Side-chain changes in an antibody Fv designed against phospholipase C

The target is an actinomycete phospholipase C, possibly a single domain of it: MHGEAVALRLGNASASSAHFAVHSGAGAPPSSVDVLGEAVVSVPVRDSYRLAVQGPDRFRFELSGSRTGEAAGVDVQARHTEHGLALELRNDGPQDITLRLRSVGHPGHEEQVRVAAGGAQPLAWPTHRGWYDVEITTPQDTTYRCRVTGRSDDARATG

The starting antibody Fv is: VH: EVKLEESGGGLVQPGGSMKLSCVASGFTSDSYVLNWVRQSPEKGLEWVAEILVPEDEAVTYYAESVKGRFTISSDKSKRSVYLQMNNLRAEDTGIYFCSLILNTYEYWGQGTLVTVSS VL: QAVVTQESALTTSPGETVTLTCRSSTGAITKKTSLNWVQEKPDHLFTGLIGGVTIRVPGVPARFSGSLIGDKAALTITGAQTDDEAIYFCALITDDGIVFGGGTKLTVL

The site centres on two target loops, Val104 to His109 and Pro126 to Gly130, bordered by Arg58 and by strand residues such as Glu111, Trp131 and Asp133. The prefixes H: and L: mark the binder's heavy and light chains, and unprefixed residues belong to the target. Numbering is sequential along each chain and follows no antibody scheme. All structures and binding effects here are predictions from computer models, not measurements. Each candidate is compared with the baseline, the best design up to that point.

Given H:L52W/L:G52D/L:D95I, the first candidate is expected to fall far short of the baseline in binding the target. Beforehand, H:Leu52 in CDR-H2 rests against Arg129 and Trp131, L:Gly52 in CDR-L2 grazes Gly108, and L:Asp95 in CDR-L3 hydrogen-bonds with Arg129. The variant yields no reliable model of the complex. Added bulk or the loss of a polar partner for Arg129 could be responsible, but the changes cannot be judged separately.

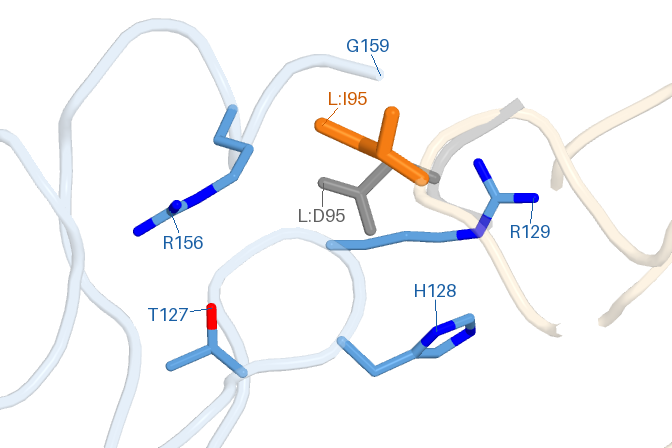
L:D95I near Thr127, His128, Arg129 and Arg156, with the variant laid onto the baseline's pose; in close-ups, old side chains are gray, new ones orange and target residues blue. The close-ups each come from a single predicted structure, whose polar contacts are dashed; the text counts only contacts that most of the models share.

Assuming the binder acquires H:P54D, the complex is predicted to be more stable. The CDR-H2 proline lies against Arg58, whereas the aspartate lies against His106 and Trp131 and hydrogen-bonds to the histidine. H:Asn103 also gains a backbone hydrogen bond with Gly105. These gains, perhaps helped by a freer loop, appear to outweigh the nearby negative charge of Asp133 and some lost packing on His128 and Arg129. This candidate becomes the baseline.

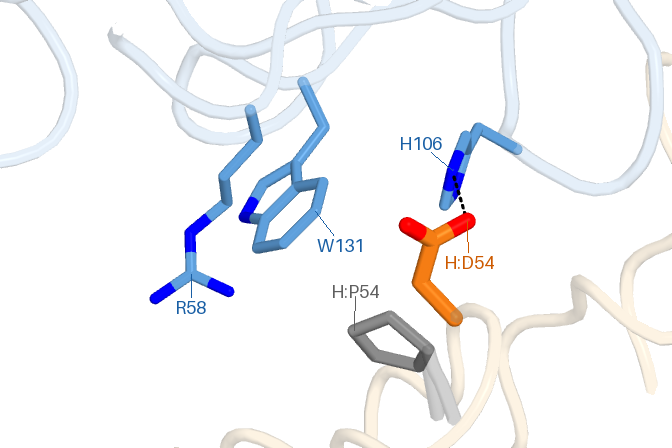
H:P54D with Arg58, His106 and Trp131.

With H:V33P, the predicted association with the target deteriorates sharply. H:Val33 in CDR-H1 sits against Pro107, and with proline in its place no convincing bound arrangement emerges. Proline has no amide hydrogen and restricts the backbone, so it may distort the loop at a central point of contact.

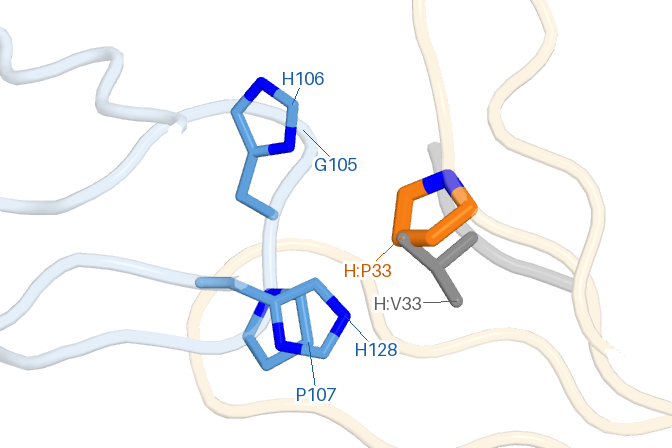
H:V33P with Gly105, His106, Pro107 and His128.

The thing to know about H:I101Y is that it weakens the modelled interaction. In CDR-H3, both isoleucine and tyrosine contact Pro107. Elsewhere, H:Val33 gains a backbone hydrogen bond with Gly105 and H:Thr104 meets Gly108, but H:Asp54 loses its hold on His106. The larger ring may shift the binder at the expense of that contact, and isoleucine stays.

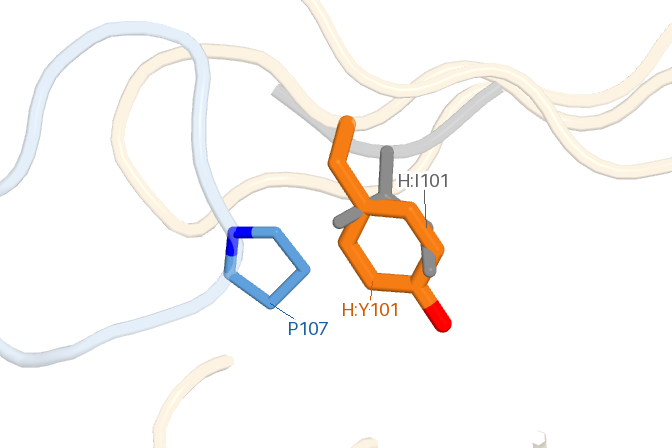
H:I101Y beside Pro107.

The H:S31K/H:D54F/H:T104V variant is computed to bind about as tightly as the baseline. In CDR-H1, a serine that only skims the target becomes a lysine forming a salt bridge with Asp133. H:Phe54 spreads across Arg58, His106, Trp131 and Thr149 but cannot make the aspartate's hydrogen bond. H:Val104 in CDR-H3 remains as peripheral as the threonine. Gains and losses may cancel, and the baseline is retained.

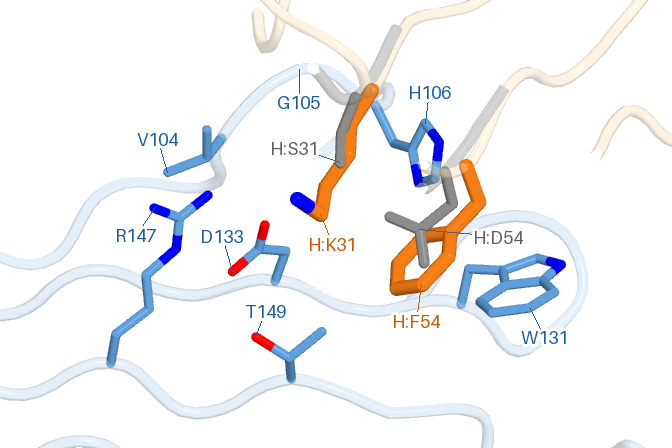
H:S31K and H:D54F with nearby target residues, including His106, Trp131, Asp133 and Arg147.

For L:D96N, the prediction is a neutral change. This CDR-L3 position only brushes Arg129 with either side chain, so its charge probably matters little. Extra packing between H:Glu57 and Arg58 brings no clear benefit, and the change is not kept.

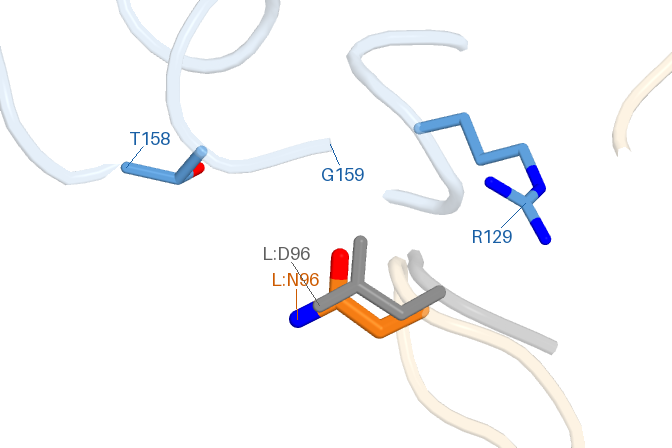
L:D96N with Arg129, Thr158 and Gly159.

Given H:Y32N, the variant is expected to roughly equal the baseline. The CDR-H1 tyrosine has only glancing contact with Gly105, and asparagine does little more, at Gly105 and His106. New hydrogen bonds form from H:Ser31 to Asp133 and from H:Asn103 to the His109 backbone, yet yield no net gain. The aromatic ring seems dispensable, though the baseline keeps it.

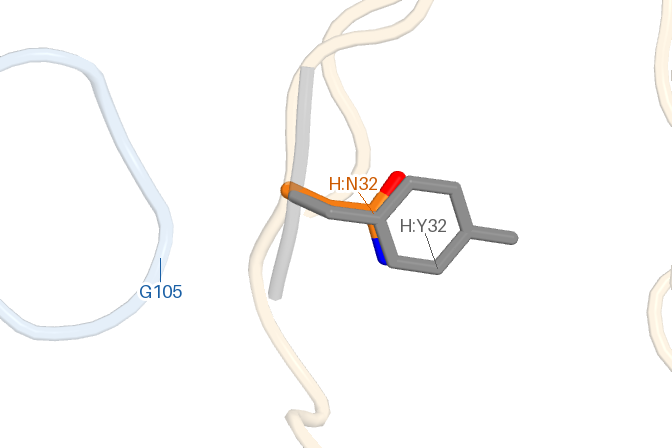
H:Y32N beside Gly105.

Assuming the binder acquires H:S29T, the modelled complex is about as stable as before. The added methyl group sits at the edge of CDR-H1's footprint, where a faint contact moves from Gly105 to Val104. H:Asp54 exchanges its hydrogen bond to His106 for a salt bridge with Arg58, apparently an even trade. Serine remains.

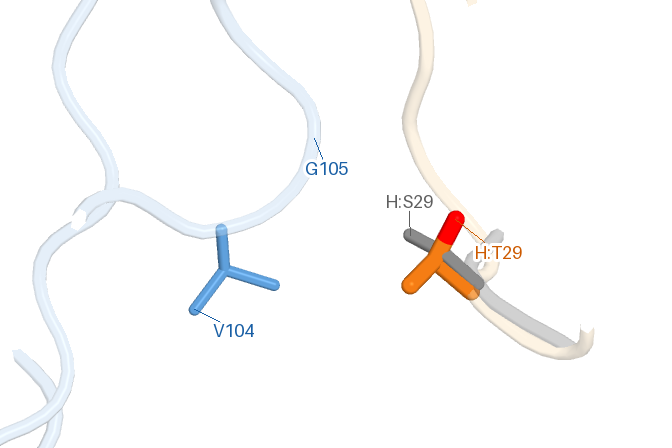
H:S29T with Val104 and Gly105.

With H:T104S, the predicted association worsens. Threonine lightly touches Gly108 and His109, while serine makes no consistent contact, and the hydrogen bond from H:Asp54 to His106 disappears. Such small differences do not fully explain the result. Since valine was tolerated here alongside other changes, a branched side chain may help seat CDR-H3. The change is discarded.

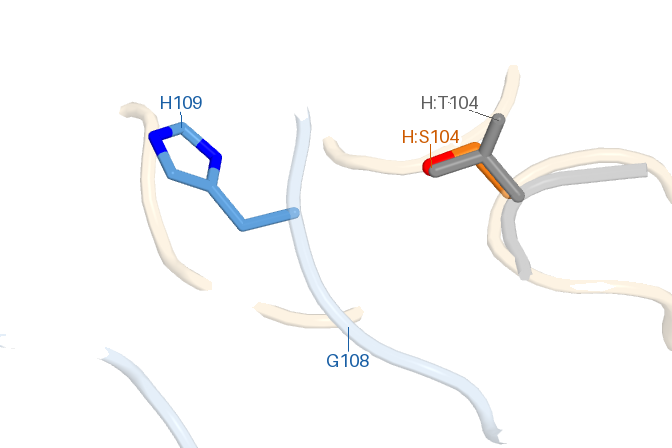
H:T104S with Gly108 and His109.

Taken alone, H:S31K is predicted to strengthen the interaction. Where serine hardly reaches the target, the long lysine packs against Asp133 and forms a salt bridge with it, despite the positive Arg147 nearby. The backbone of H:Val53 gains a hydrogen bond to His106, and H:Asp54 no longer lies close to the like-charged Asp133. This candidate becomes the baseline. It also suggests that H:D54F and H:T104V together masked the lysine's benefit earlier.

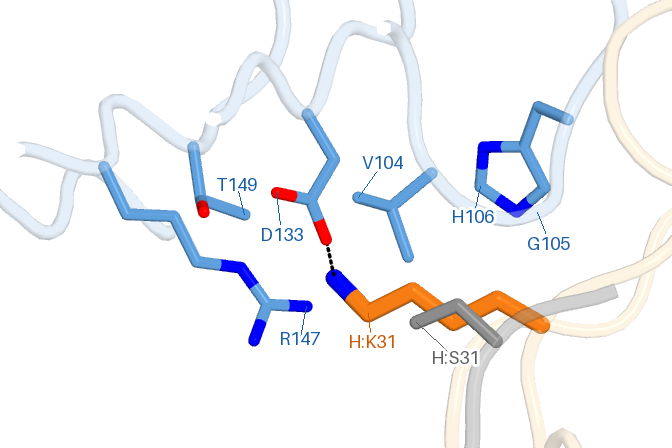
H:S31K with surrounding target residues, including His106, Asp133 and Arg147.

The H:L52I variant is computed to bind less tightly than the baseline. Leucine now contacts His106 and Trp131, whereas isoleucine contacts Arg129 and Trp131. H:Val53 and H:Asp54 also lose contacts with His106, and H:Lys31 loses its packing against Asp133. The two side chains are the same size, so branching closer to the backbone probably spoils the fit of CDR-H2. Leucine stays.

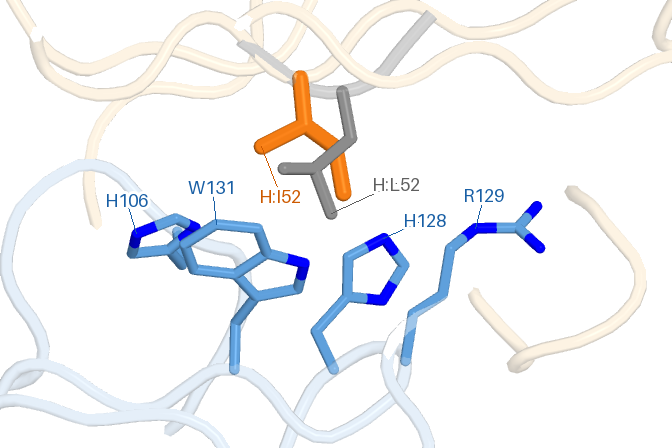
H:L52I with His106, His128, Arg129 and Trp131.

For H:E50Q/H:D54Q/L:G97L, the prediction is a large setback. In the baseline, H:Glu50 in CDR-H2 hydrogen-bonds to His128 and forms a salt bridge with Arg129, H:Asp54 lies against His106 and Trp131, and L:Gly97 in CDR-L3 just reaches Arg129. No dependable complex is obtained for the variant. Glutamine cannot preserve the salt bridge and leucine may crowd the arginine, but neither effect is isolated. All three changes are dropped.

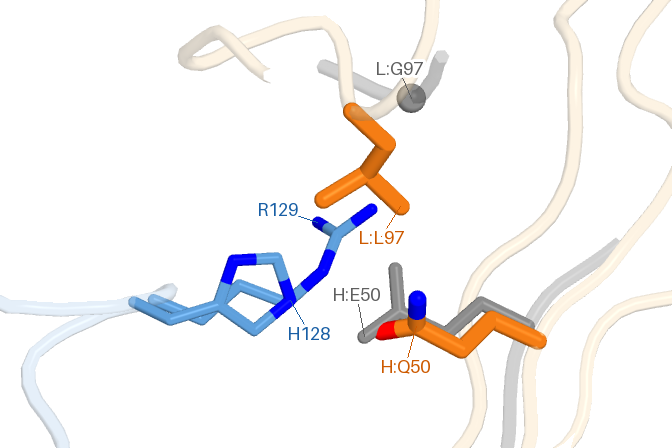
H:E50Q and L:G97L near His128 and Arg129, with the variant laid onto the baseline's pose.

Given H:K31H/H:Y32L/H:D54G, the variant is expected to fall well short of the baseline. Histidine, shorter than lysine and mostly uncharged, gives up the salt bridge with Asp133. H:Leu32 stays as marginal as the tyrosine, while H:Gly54 has no side chain to offer His106 or Trp131. H:Leu52 and H:Val53 let go of His106 as well. The losses at positions 31 and 54 are the likeliest causes, and the baseline stands.

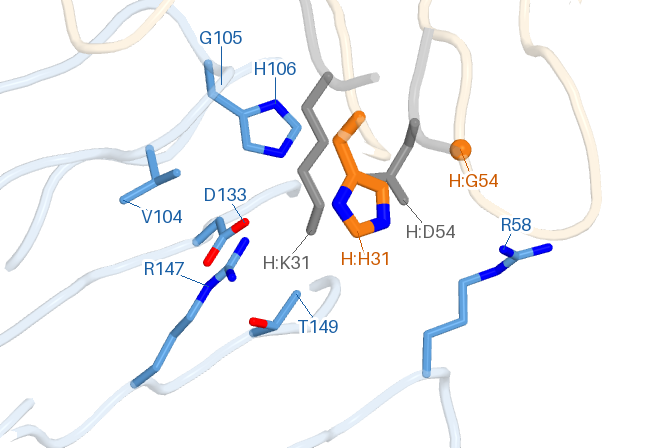
H:K31H and H:D54G with nearby target residues, including Arg58, His106, Asp133 and Arg147.

Assuming the binder acquires H:V33S/L:K32I/L:S34L, the complex is predicted to be more stable. H:Ser33 preserves the contact with Pro107. In CDR-L1, L:Ile32 gives up the lysine's hydrogen bond to the Ala124 backbone but packs against His109, Ala124 and Pro126. L:Leu34 replaces a serine that scarcely meets the target and reaches Pro107, Gly108, Pro126 and His128. Nonpolar side chains plausibly suit this ring-lined surface between the two target loops, although no single change can be credited. All three pass into the new baseline.

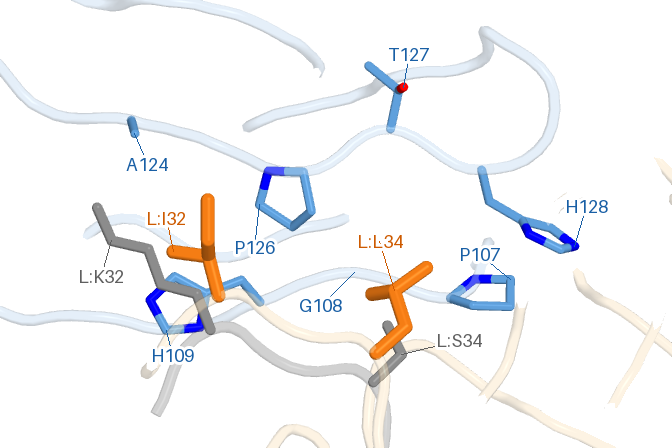
L:K32I and L:S34L with target residues including Pro107, His109, Ala124, Pro126 and His128.

With H:E57S/H:N103P/L:I93R, the predicted association deteriorates. H:Ser57 in CDR-H2 loses the glutamate's salt bridge with Arg58. In CDR-H3, H:Pro103 packs along Ser103 to Gly105 and gains a backbone hydrogen bond with Gly108, but forfeits the asparagine's bonds to the backbones of Ser103, Gly105 and His109. In CDR-L3, L:Arg93 contacts His128 instead of Pro107. CDR-H2 also loosens from His106. Any of these losses could contribute, and the candidate is set aside.

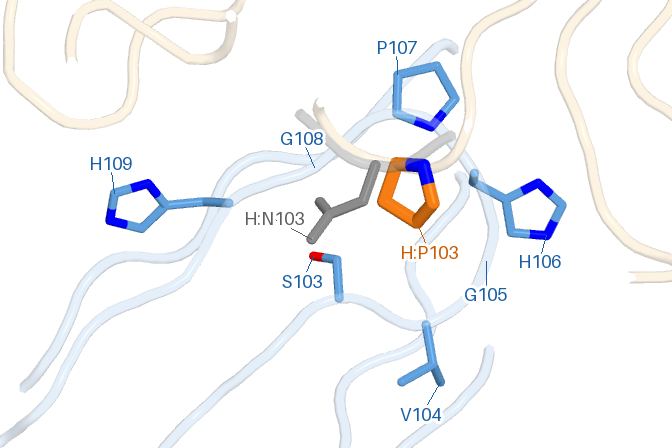
H:N103P beside the target segment from Ser103 to His109.

The thing to know about H:E50L is that it weakens the modelled interaction. Glutamate provides the hydrogen bond to His128 and the salt bridge with Arg129, while leucine finds no lasting contact. Contacts with His106 are reshuffled, and some packing on Pro107 and Glu111 is lost. This single change supports the inference that the position needs an acidic group, so glutamate is retained.

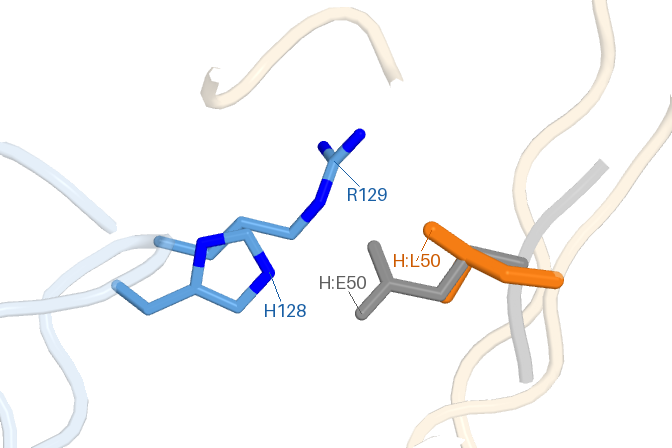
H:E50L with His128 and Arg129.

The best design overall carries H:S31K/H:V33S/H:P54D/L:K32I/L:S34L and is predicted to bind far better than the starting Fv, with a confidently modelled interface. Its sequence is: VH: EVKLEESGGGLVQPGGSMKLSCVASGFTSDKYSLNWVRQSPEKGLEWVAEILVDEDEAVTYYAESVKGRFTISSDKSKRSVYLQMNNLRAEDTGIYFCSLILNTYEYWGQGTLVTVSS VL: QAVVTQESALTTSPGETVTLTCRSSTGAITKITLLNWVQEKPDHLFTGLIGGVTIRVPGVPARFSGSLIGDKAALTITGAQTDDEAIYFCALITDDGIVFGGGTKLTVL

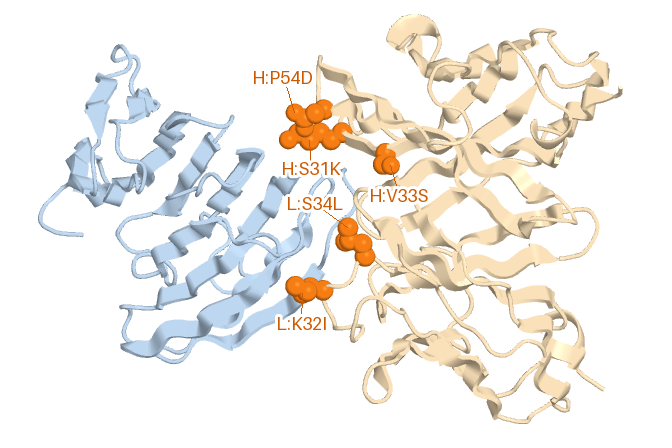
The whole final complex, with the target pale blue, the binder pale orange and side chains that differ from the start shown as orange spheres.

The predictions favor a binder that grips both target loops and matches the charges around them. They favor lysine at H:31 for Asp133 and glutamate at H:50 for His128 and Arg129. Against His106 and Trp131, leucine does better than isoleucine at H:52, and aspartate better than proline at H:54. Medium-sized aliphatic side chains appear to suit the surface around Pro107 and Pro126, as at H:101, L:32, L:34 and L:93, with serine or valine accommodated at H:33. H:Glu57, H:Asn103, L:Lys31 and L:Asp95 also make polar contacts in the final model, although none was changed on its own.

The models disfavor proline at H:33, tyrosine at H:101, serine at H:104 and loss of the acid at H:50. Several of the poorer candidates also loosen CDR-H2 from His106, so that contact seems worth protecting. The changes tried at the peripheral positions H:29, H:32 and L:96 make little predicted difference.